Substitutions in a minibinder against PAI 1

The target is the bacterial protease synthase and sporulation negative regulatory protein PAI 1.

Target sequence: MSVSLRELTVADAAVLRNISIATFTETFADSNSTADMALYIAQRFSEDQLAQELANPESFFYTAEVQGQTVGYLKLNTGGAQTEPQQENALEIERIYVLGTHYGHGVGQALYQHALTIANQRAASYIWLGVWEHNHRALRFYQKNGFTAFGQHIFRLGDDEQTDILMKHDLNH

Starting binder sequence: SEKEKEKLRKKRIKEIWEAVEIAKEEEDESRRKDIVYFISVMYERELKEFGMDEEELLSLIEALK

In silico complex, binder last:
């Protein structure tokens, strides 16, 4: 099964909205009330909001496509677009998601490898991300790839609080 | 059991109506469309049982405003 990546522009806000809502729903709906999900989604994934994010020159978006279907996406940040105070040339993986129908088909690996390629092309000092503390599969994956924990972030969805472990991988140039 | 399956179905239908009410109260068209899309993803099975898709649900909500 061949995975292709495409960089998004402001014109792709609707595509980004749809994959964002679908992957977010799959990830969080089982642990949160329907009302909290609806309110959060309306607030965070509006087409106008995503168009603003797509227009930010320090943020980069890619979709993963299999047989013409969008099945995952990636959001990378650098500079002032990063969600936590970091070095200006560090690269953040803010969002990396794959639809459950395509787990185990190399889509997540393709998205991650692209992020690493971008980080190296930009001579980033390190690449970093947050991983939900109970996502043990993702934690093991990044540890195997040279990431180490360096902090925490509290993620709030309605009244629910979840802890993300901040992890980074230093890059040599 | 059949009783447990029916209880779950009733709970999910109640959840759909809660989300529909949130969408009705949302004045921003883009945000309202996002809530409707969320419902269509989360409750696809139940909407099919109603004979309803995302577009029809959005139209119904718009008509109720």
């Amino acid at each position: 099964m061949s995975v292709s990546l495409r960089e998004l522009t402001v014109a792709d806000a609707a595509v980004l909205r749809n994959i964002s809502i679908a992957t977010f729903t799959e990830t969080f709906a089982d642990s949160n009330s329907t009302a909290d999900m609806a309110l959060y989604i309306a607030q965070r994934f509006s087409e106008d909001q995503l168009a603003q994010e797509l227009a930010n020159p320090e943020s980069f978006f890619y979709t993963a496509e299999v047989q013409g279907q969008t099945v995952g996406y990636l959001k990378l940040n650098t500079g002032g677009a990063q969600t936590e105070p970091q070095q200006e040339n560090a690269l953040e993986i803010e969002r990396i998601y794959v639809l459950g129908t395509h787990y185990g088909h190399g889509v997540g690996q393709a998205l991650y490898q692209h992020a690493l390629t971008i980080a190296n092309q930009r001579a980033a000092s390190y690449i970093w991300l947050g991983v939900w503390e109970h996502n043990h599969r993702a934690l093991r994956f990044y540890q195997k790839n040279g990431f180490t924990a360096f902090g925490q972030h509290i993620f709030r969805l309605g009244d629910d609080e979840q802890t993300d472990i901040l992890m980074k991988h230093d890059l040599n140039h | 059991s059949e009783k447990e399956k029916e209880k779950l179905r009733k709970k999910r239908i109640k959840e759909i109506w809660e989300a529909v009410e949130i969408a009705k109260e949302e004045e921003d068209e883009s945000r309202r469309k996002d809530i409707v899309y969320f419902i269509s993803v989360m409750y696809e099975r139940e909407l099919k049982e109603f004979g309803m898709d995302e577009e029809e649900l959005l139209s119904l909500i718009e008509a109720l405003k």

All structures and effects on binding are computer predictions rather than measurements.

The first variant carries Y37->F in helix 2 of the binder, where the tyrosine rests against target N18 and I21. The substitution is predicted to leave a much weaker binder than the starting design, which remains the running best. The variant cannot be placed reliably on the target. Only a hydroxyl group is removed, and the tyrosine's contacts do not explain so large an effect.

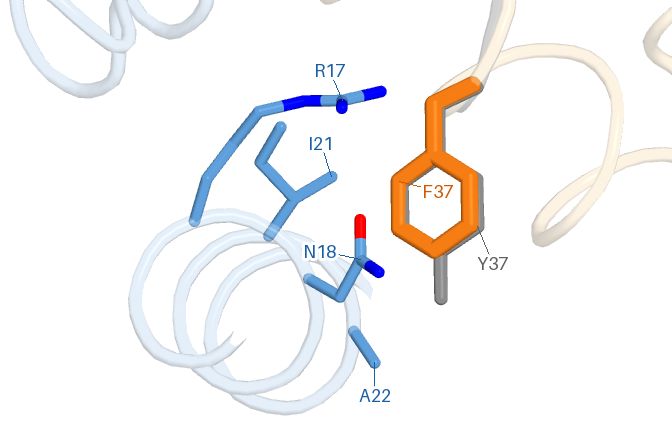
Binder Y37->F is shown with the old side chain in gray, the new one in orange, and target R17, N18, I21 and A22 in blue. In every panel, a dashed line is a polar contact in that particular model; the text goes by what most predictions agree on, which may be fewer bonds.

I35->E replaces a helix 2 isoleucine that lies against target A38 and A42. In terms of predicted binding, it makes the binder far inferior to the running best. No dependable bound structure emerges, probably because two alanine methyl groups cannot compensate a carboxylate for the water it would shed.

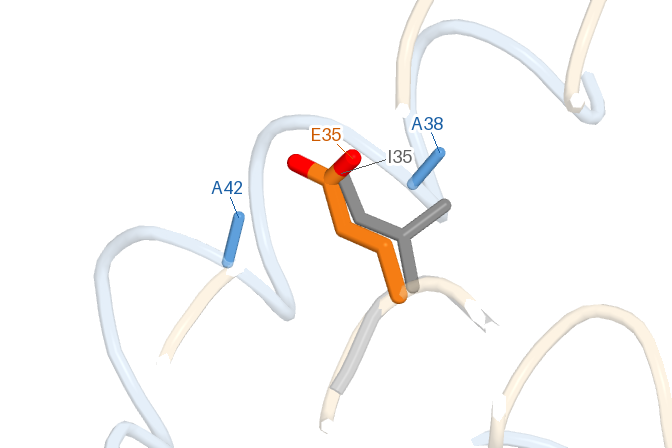
Binder I35->E is overlaid on the earlier design's pose beside target A38 and A42.

F38->L and V41->L come together in helix 2. Binder F38 contacts target T25, T34, M37, A38 and I41, while binder V41 touches target T25. If the binder takes on both, its engagement with the target is expected to be severely impaired. Its position becomes uncertain. Leucine may not fill the space of the aromatic ring, although the two substitutions cannot be judged separately.

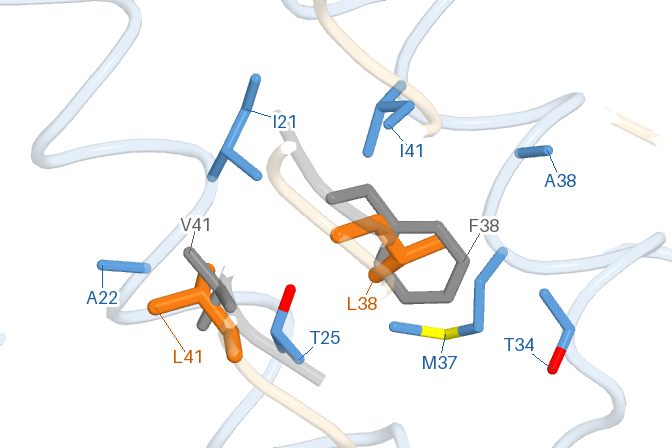
Binder F38->L and V41->L appear with target I21, A22, T25, T34, M37, A38 and I41.

Binder D28 sits in a loop and has no stable contact with the target. If D28->S is introduced, binding is predicted to weaken relative to the running best. The serine makes no lasting contact either, so the interface offers no explanation.

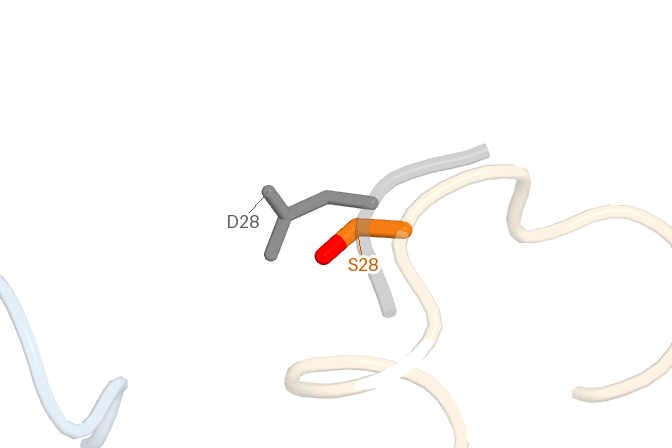
Binder D28->S is shown with no target residue near enough to draw.

M42->L and Y43->M alter neighbors in helix 2. The methionine touches target T25 and A29, and the tyrosine both packs against and hydrogen-bonds to target T34. The pair leaves a predicted weaker binder than the running best. Binder L42 reaches only target T25, M43 has no steady partner, and binder I22 loses target L39. These losses apparently outweigh new salt bridges from binder R12 and R45 to target D30.

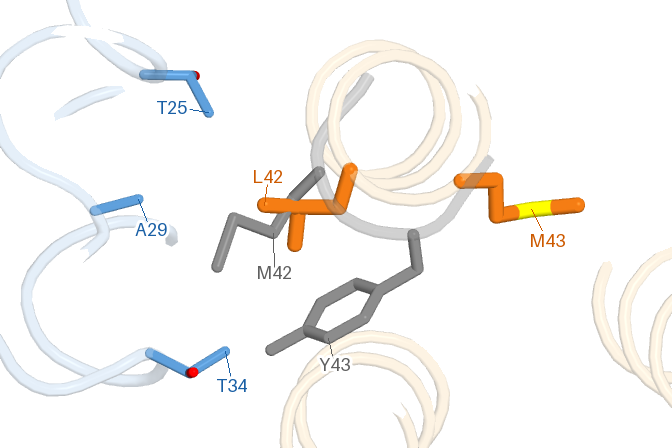
Binder M42->L and Y43->M appear with target T25, A29 and T34.

A19->E changes a helix 1 alanine that only grazes target T34. For modelled binding, it makes the binder far inferior to the running best. No reliable complex is obtained, perhaps because a longer, charged side chain is hard to accommodate so near the target helix.

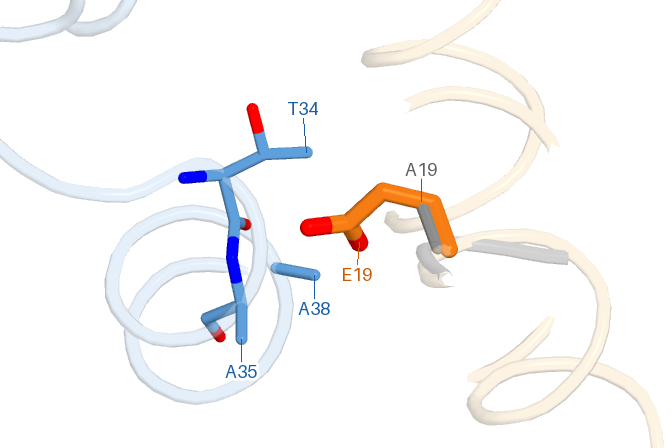
Binder A19->E is overlaid on the earlier design's pose near target T34, A35 and A38.

Binder R31, in helix 2, leans on target A42. If the binder takes on R31->I, its predicted engagement is greatly impaired compared with the running best. The variant has no well-defined placement. A short, branched isoleucine may be unable to match the reach of arginine or its compatibility with water.

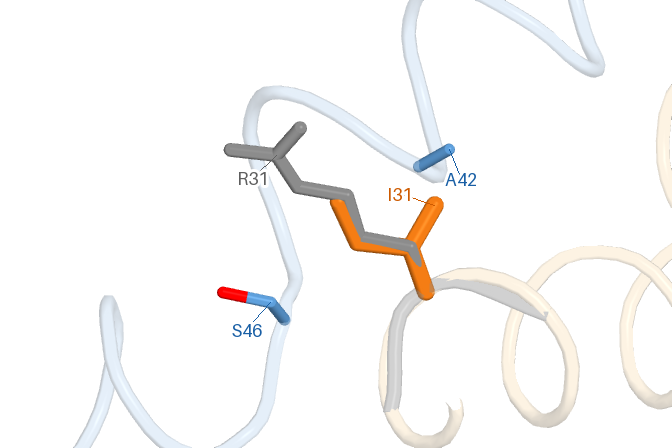
Binder R31->I is overlaid on the earlier design's pose near target A42 and S46.

D34->P and I35->L are combined in helix 2. Binder D34 contacts target R17 and I21, forms a salt bridge with that arginine and hydrogen-bonds to the backbone of target S46; binder I35 covers target A38 and A42. If both substitutions are introduced, binding is predicted to improve, and this variant becomes the running best.

The proline lies against target R17, F45 and S46, while the leucine retains both alanines. Binder S30 gains packing and a backbone hydrogen bond with target D48, whereas binder E15, I22 and V41 lose their packing against target T34, L39 and T25, respectively. Proline is often tolerated early in a helix, and its compact ring may let this end settle well enough to offset the lost salt bridge. This variant alone cannot assign the gain to either substitution.

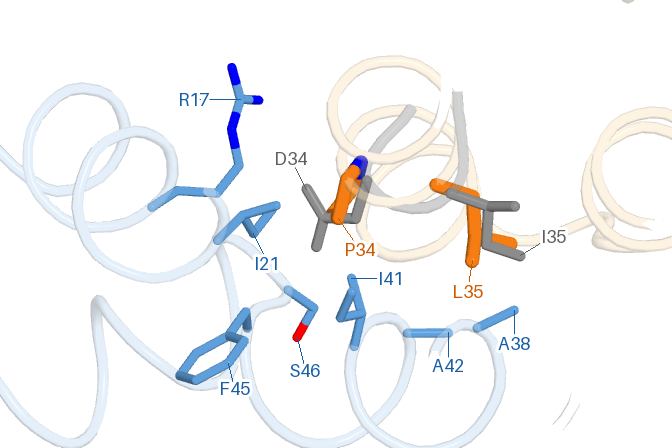
Binder D34->P and I35->L appear with target R17, I21, A38, I41, A42, F45 and S46.

Y37->F and Y43->H replace two binder tyrosines, the first touching target N18 and I21 and the second hydrogen-bonding to target T34. Together they are predicted to leave a weaker binder than the running best. F37 keeps both partners, but H43 holds no stable contact. Binder R12 gains a salt bridge to target D30, and binder E18 and V41 meet target T34 and A22, respectively. Binder I22 loses target A35, and target D48 loses both its packing with binder S30 and its proximity to the like-charged binder D28. The missing hydrogen bond from position 43 is a plausible cost, though it is not isolated.

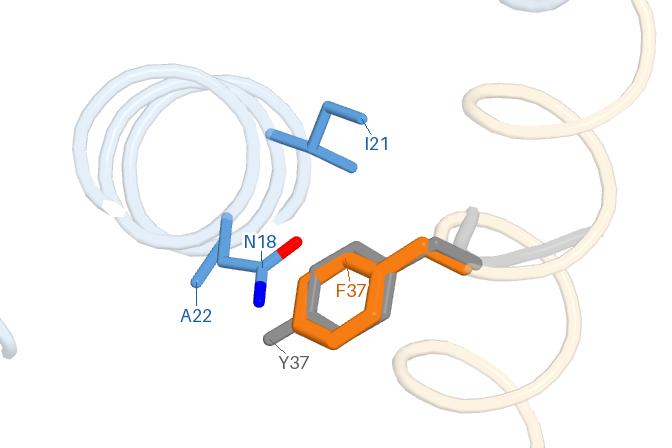
Binder Y37->F appears with target N18, I21 and A22.

F38->V shrinks the binder residue that now spans target T25, T34, M37 and I41. In terms of computed binding, the result is far inferior to the running best. No convincing bound arrangement is found, presumably because valine is too short to cover this broad, largely nonpolar patch.

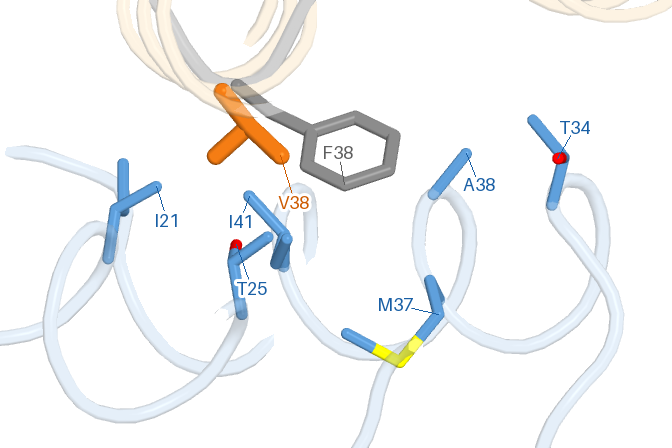
Binder F38->V is overlaid on the earlier design's pose among target I21, T25, T34, M37, A38 and I41.

E15->L changes a helix 1 residue in marginal contact with target T34, and the accompanying Y37->H changes the ring facing target N18 and I21. If the binder takes on both, its engagement is expected to fall far below that of the running best. Its placement is unresolved. The smaller, more polar histidine may suit target I21 poorly, but either substitution could be responsible.

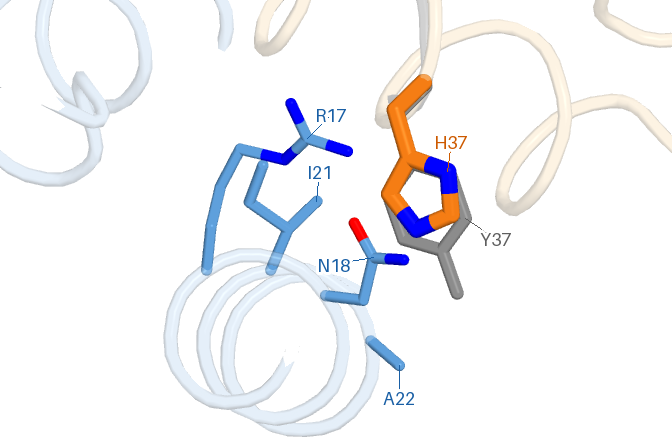
Binder Y37->H is overlaid on the earlier design's pose beside target R17, N18, I21 and A22.

Binder A19 lightly brushes target T34, and binder L35 sits against target A38 and A42. If A19->N and L35->F are introduced into the running best, predicted binding weakens sharply. The variant yields no trustworthy complex. Both side chains grow, so crowding at either site could hold the helices away from the target.

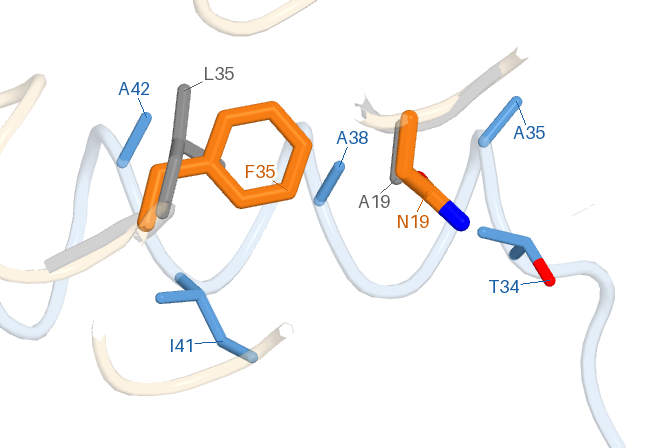
Binder A19->N and L35->F are overlaid on the earlier design's pose near target T34, A35, A38, I41 and A42.

E18->Y replaces a helix 1 glutamate that scarcely reaches target T34, while F38->W enlarges the ring lying on target T25, T34, M37 and I41. The pair is predicted to leave a far weaker binder than the running best. No clear binding position remains. Tryptophan may be too large for the site, although a cost from the new tyrosine cannot be excluded.

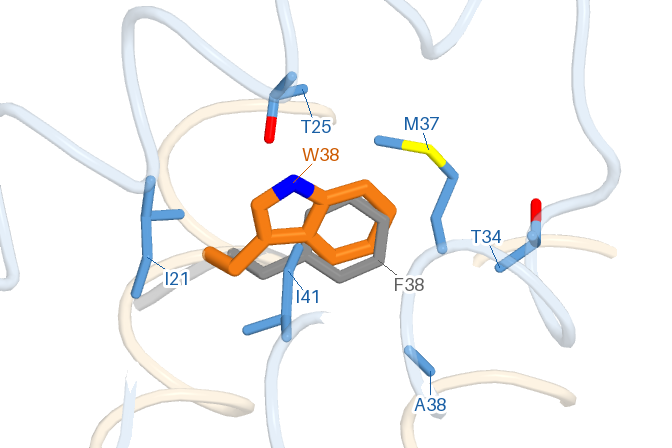
Binder F38->W is overlaid on the earlier design's pose among target I21, T25, T34, M37, A38 and I41.

F38->Q exchanges the same ring, in contact with target T25, T34, M37 and I41, for an amide side chain. For predicted binding, this makes the binder far inferior to the running best. The bound structure is again uncertain. A flexible, polar glutamine probably cannot reproduce the hydrophobic packing against target M37 and I41.

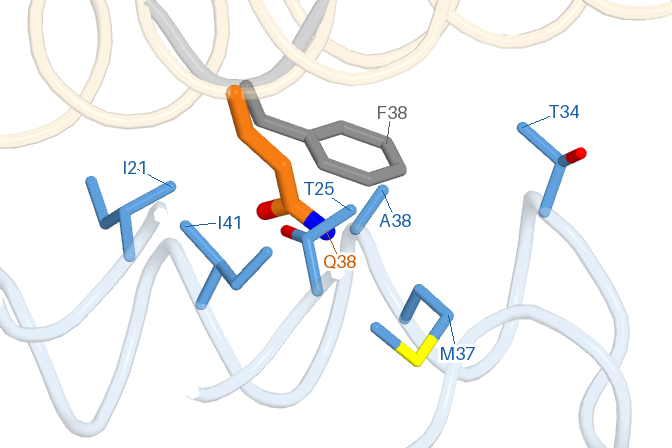
Binder F38->Q is overlaid on the earlier design's pose among target I21, T25, T34, M37, A38 and I41.

L35->I restores the binder's original residue where leucine touches target A38 and A42. If the binder takes on this substitution, its engagement is predicted to be enhanced, and the variant, still carrying P34, becomes the running best. Isoleucine contacts the same alanines, while binder E15 regains its packing with target T34 and binder I22 with target L39. Branching nearer the backbone may seat the binder so that helix 1 fits better. The result also suggests that the earlier gain came from D34->P rather than I35->L.

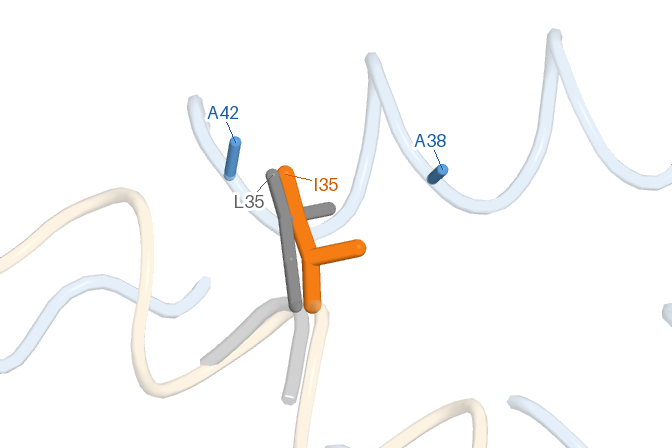
Binder L35->I appears with target A38 and A42.

Binder E15, in helix 1, now rests on target T34. If E15->F is introduced, binding is expected to weaken greatly relative to the running best. The phenylalanine still touches target T34, and binder R12 and R45 form salt bridges with target D30. However, binder I22 loses target L39, and binder M42 loses target T25 and A29. The bulky ring may shift the binder away from these packing partners.

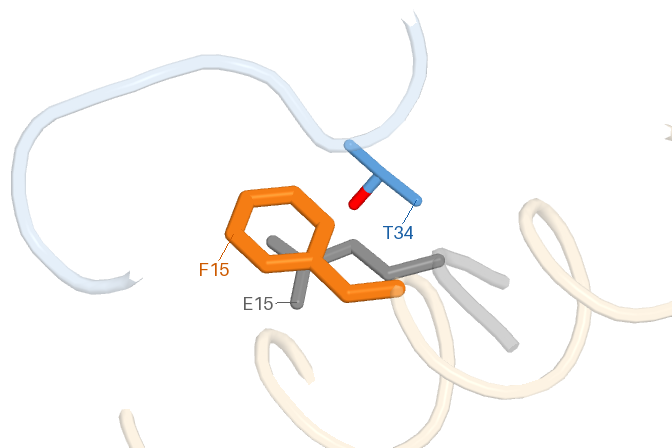
Binder E15->F appears with target T34.

I35->Y puts an aromatic ring in place of the binder isoleucine that covers target A38 and A42. It leaves a predicted much weaker binder than the running best. No credible placement results, probably because tyrosine is too bulky for the close approach that these small alanines allow.

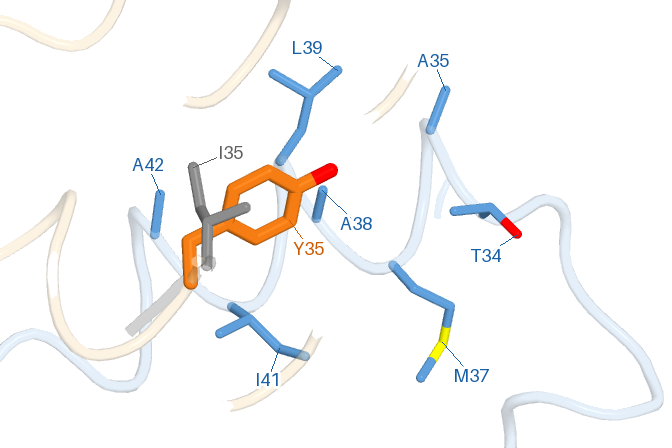
Binder I35->Y is overlaid on the earlier design's pose near target T34, A35, M37, A38, L39, I41 and A42.

P34->A and Y37->F are paired in helix 2, where the proline contacts target R17, F45 and S46 and the tyrosine contacts target N18 and I21. In terms of predicted binding, they make the binder superior to the running best, and both are kept. Binder A34 touches only target S46, and F37 retains the tyrosine's partners, so added contacts do not explain the gain. Alanine may favor a more regular helix, but neither substitution is isolated here. Since Y37->F alone is predicted to be very harmful in the starting design, its effect appears to depend on its neighbors.

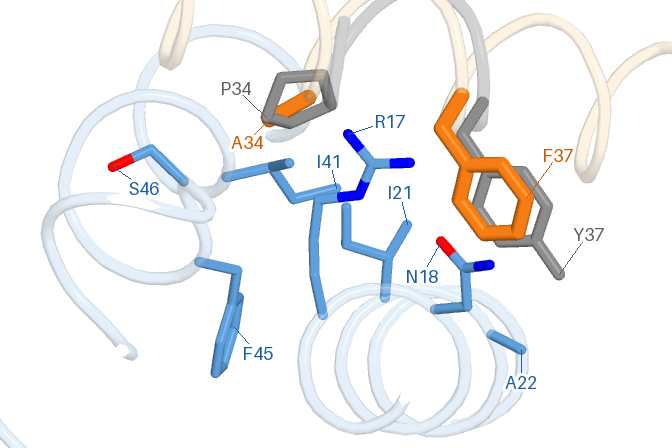
Binder P34->A and Y37->F appear with target R17, N18, I21, A22, I41, F45 and S46.

This last variant is the best overall. It differs from the start only by D34->A and Y37->F, is predicted to bind far better, and has a confidently modelled interface.

Final binder sequence: SEKEKEKLRKKRIKEIWEAVEIAKEEEDESRRKAIVFFISVMYERELKEFGMDEEELLSLIEALK

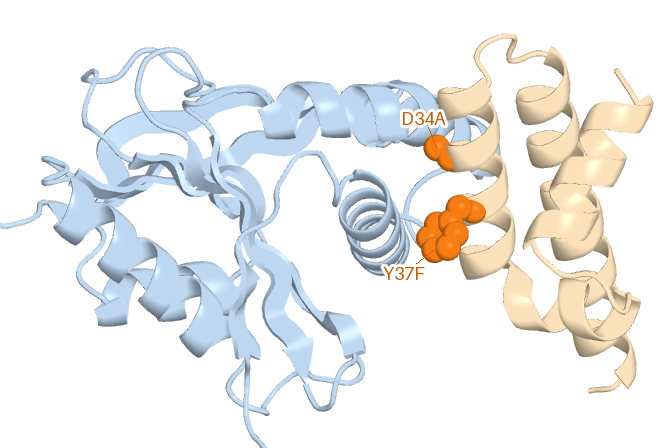
The final complex is shown with the target in pale blue, the binder in pale orange, and the side chains changed by D34->A and Y37->F as orange spheres.

Against this target, the predictions favor a closely fitted, mostly nonpolar face on binder helix 2. At its center, position 38 calls for phenylalanine to cover target T25, T34, M37, A38 and I41. Position 35 does best with isoleucine against target A38 and A42, with leucine a poorer alternative. A small, uncharged residue is favored at position 34 near target S46, and the best combination is alanine there with phenylalanine at position 37 against target N18 and I21.

Around this center, the favored design keeps binder R31 on target A42, binder M42 on target T25 and A29, and binder Y43 hydrogen-bonded to target T34. Binder S30 hydrogen-bonds to the backbone of target E47 and D48, while helix 1 supplies E15 against target T34 and I22 against target A35, A38 and L39. Binder I22 and S30 are never varied, so their preferences are unknown.

The predictions argue against replacing binder F38, placing a charged or aromatic residue at position 35, enlarging A19, or introducing E15->F, D28->S or R31->I. They also give no support to trading packing for salt bridges with target D30, since every variant that gains such a bridge loses contacts elsewhere and is predicted to bind more weakly.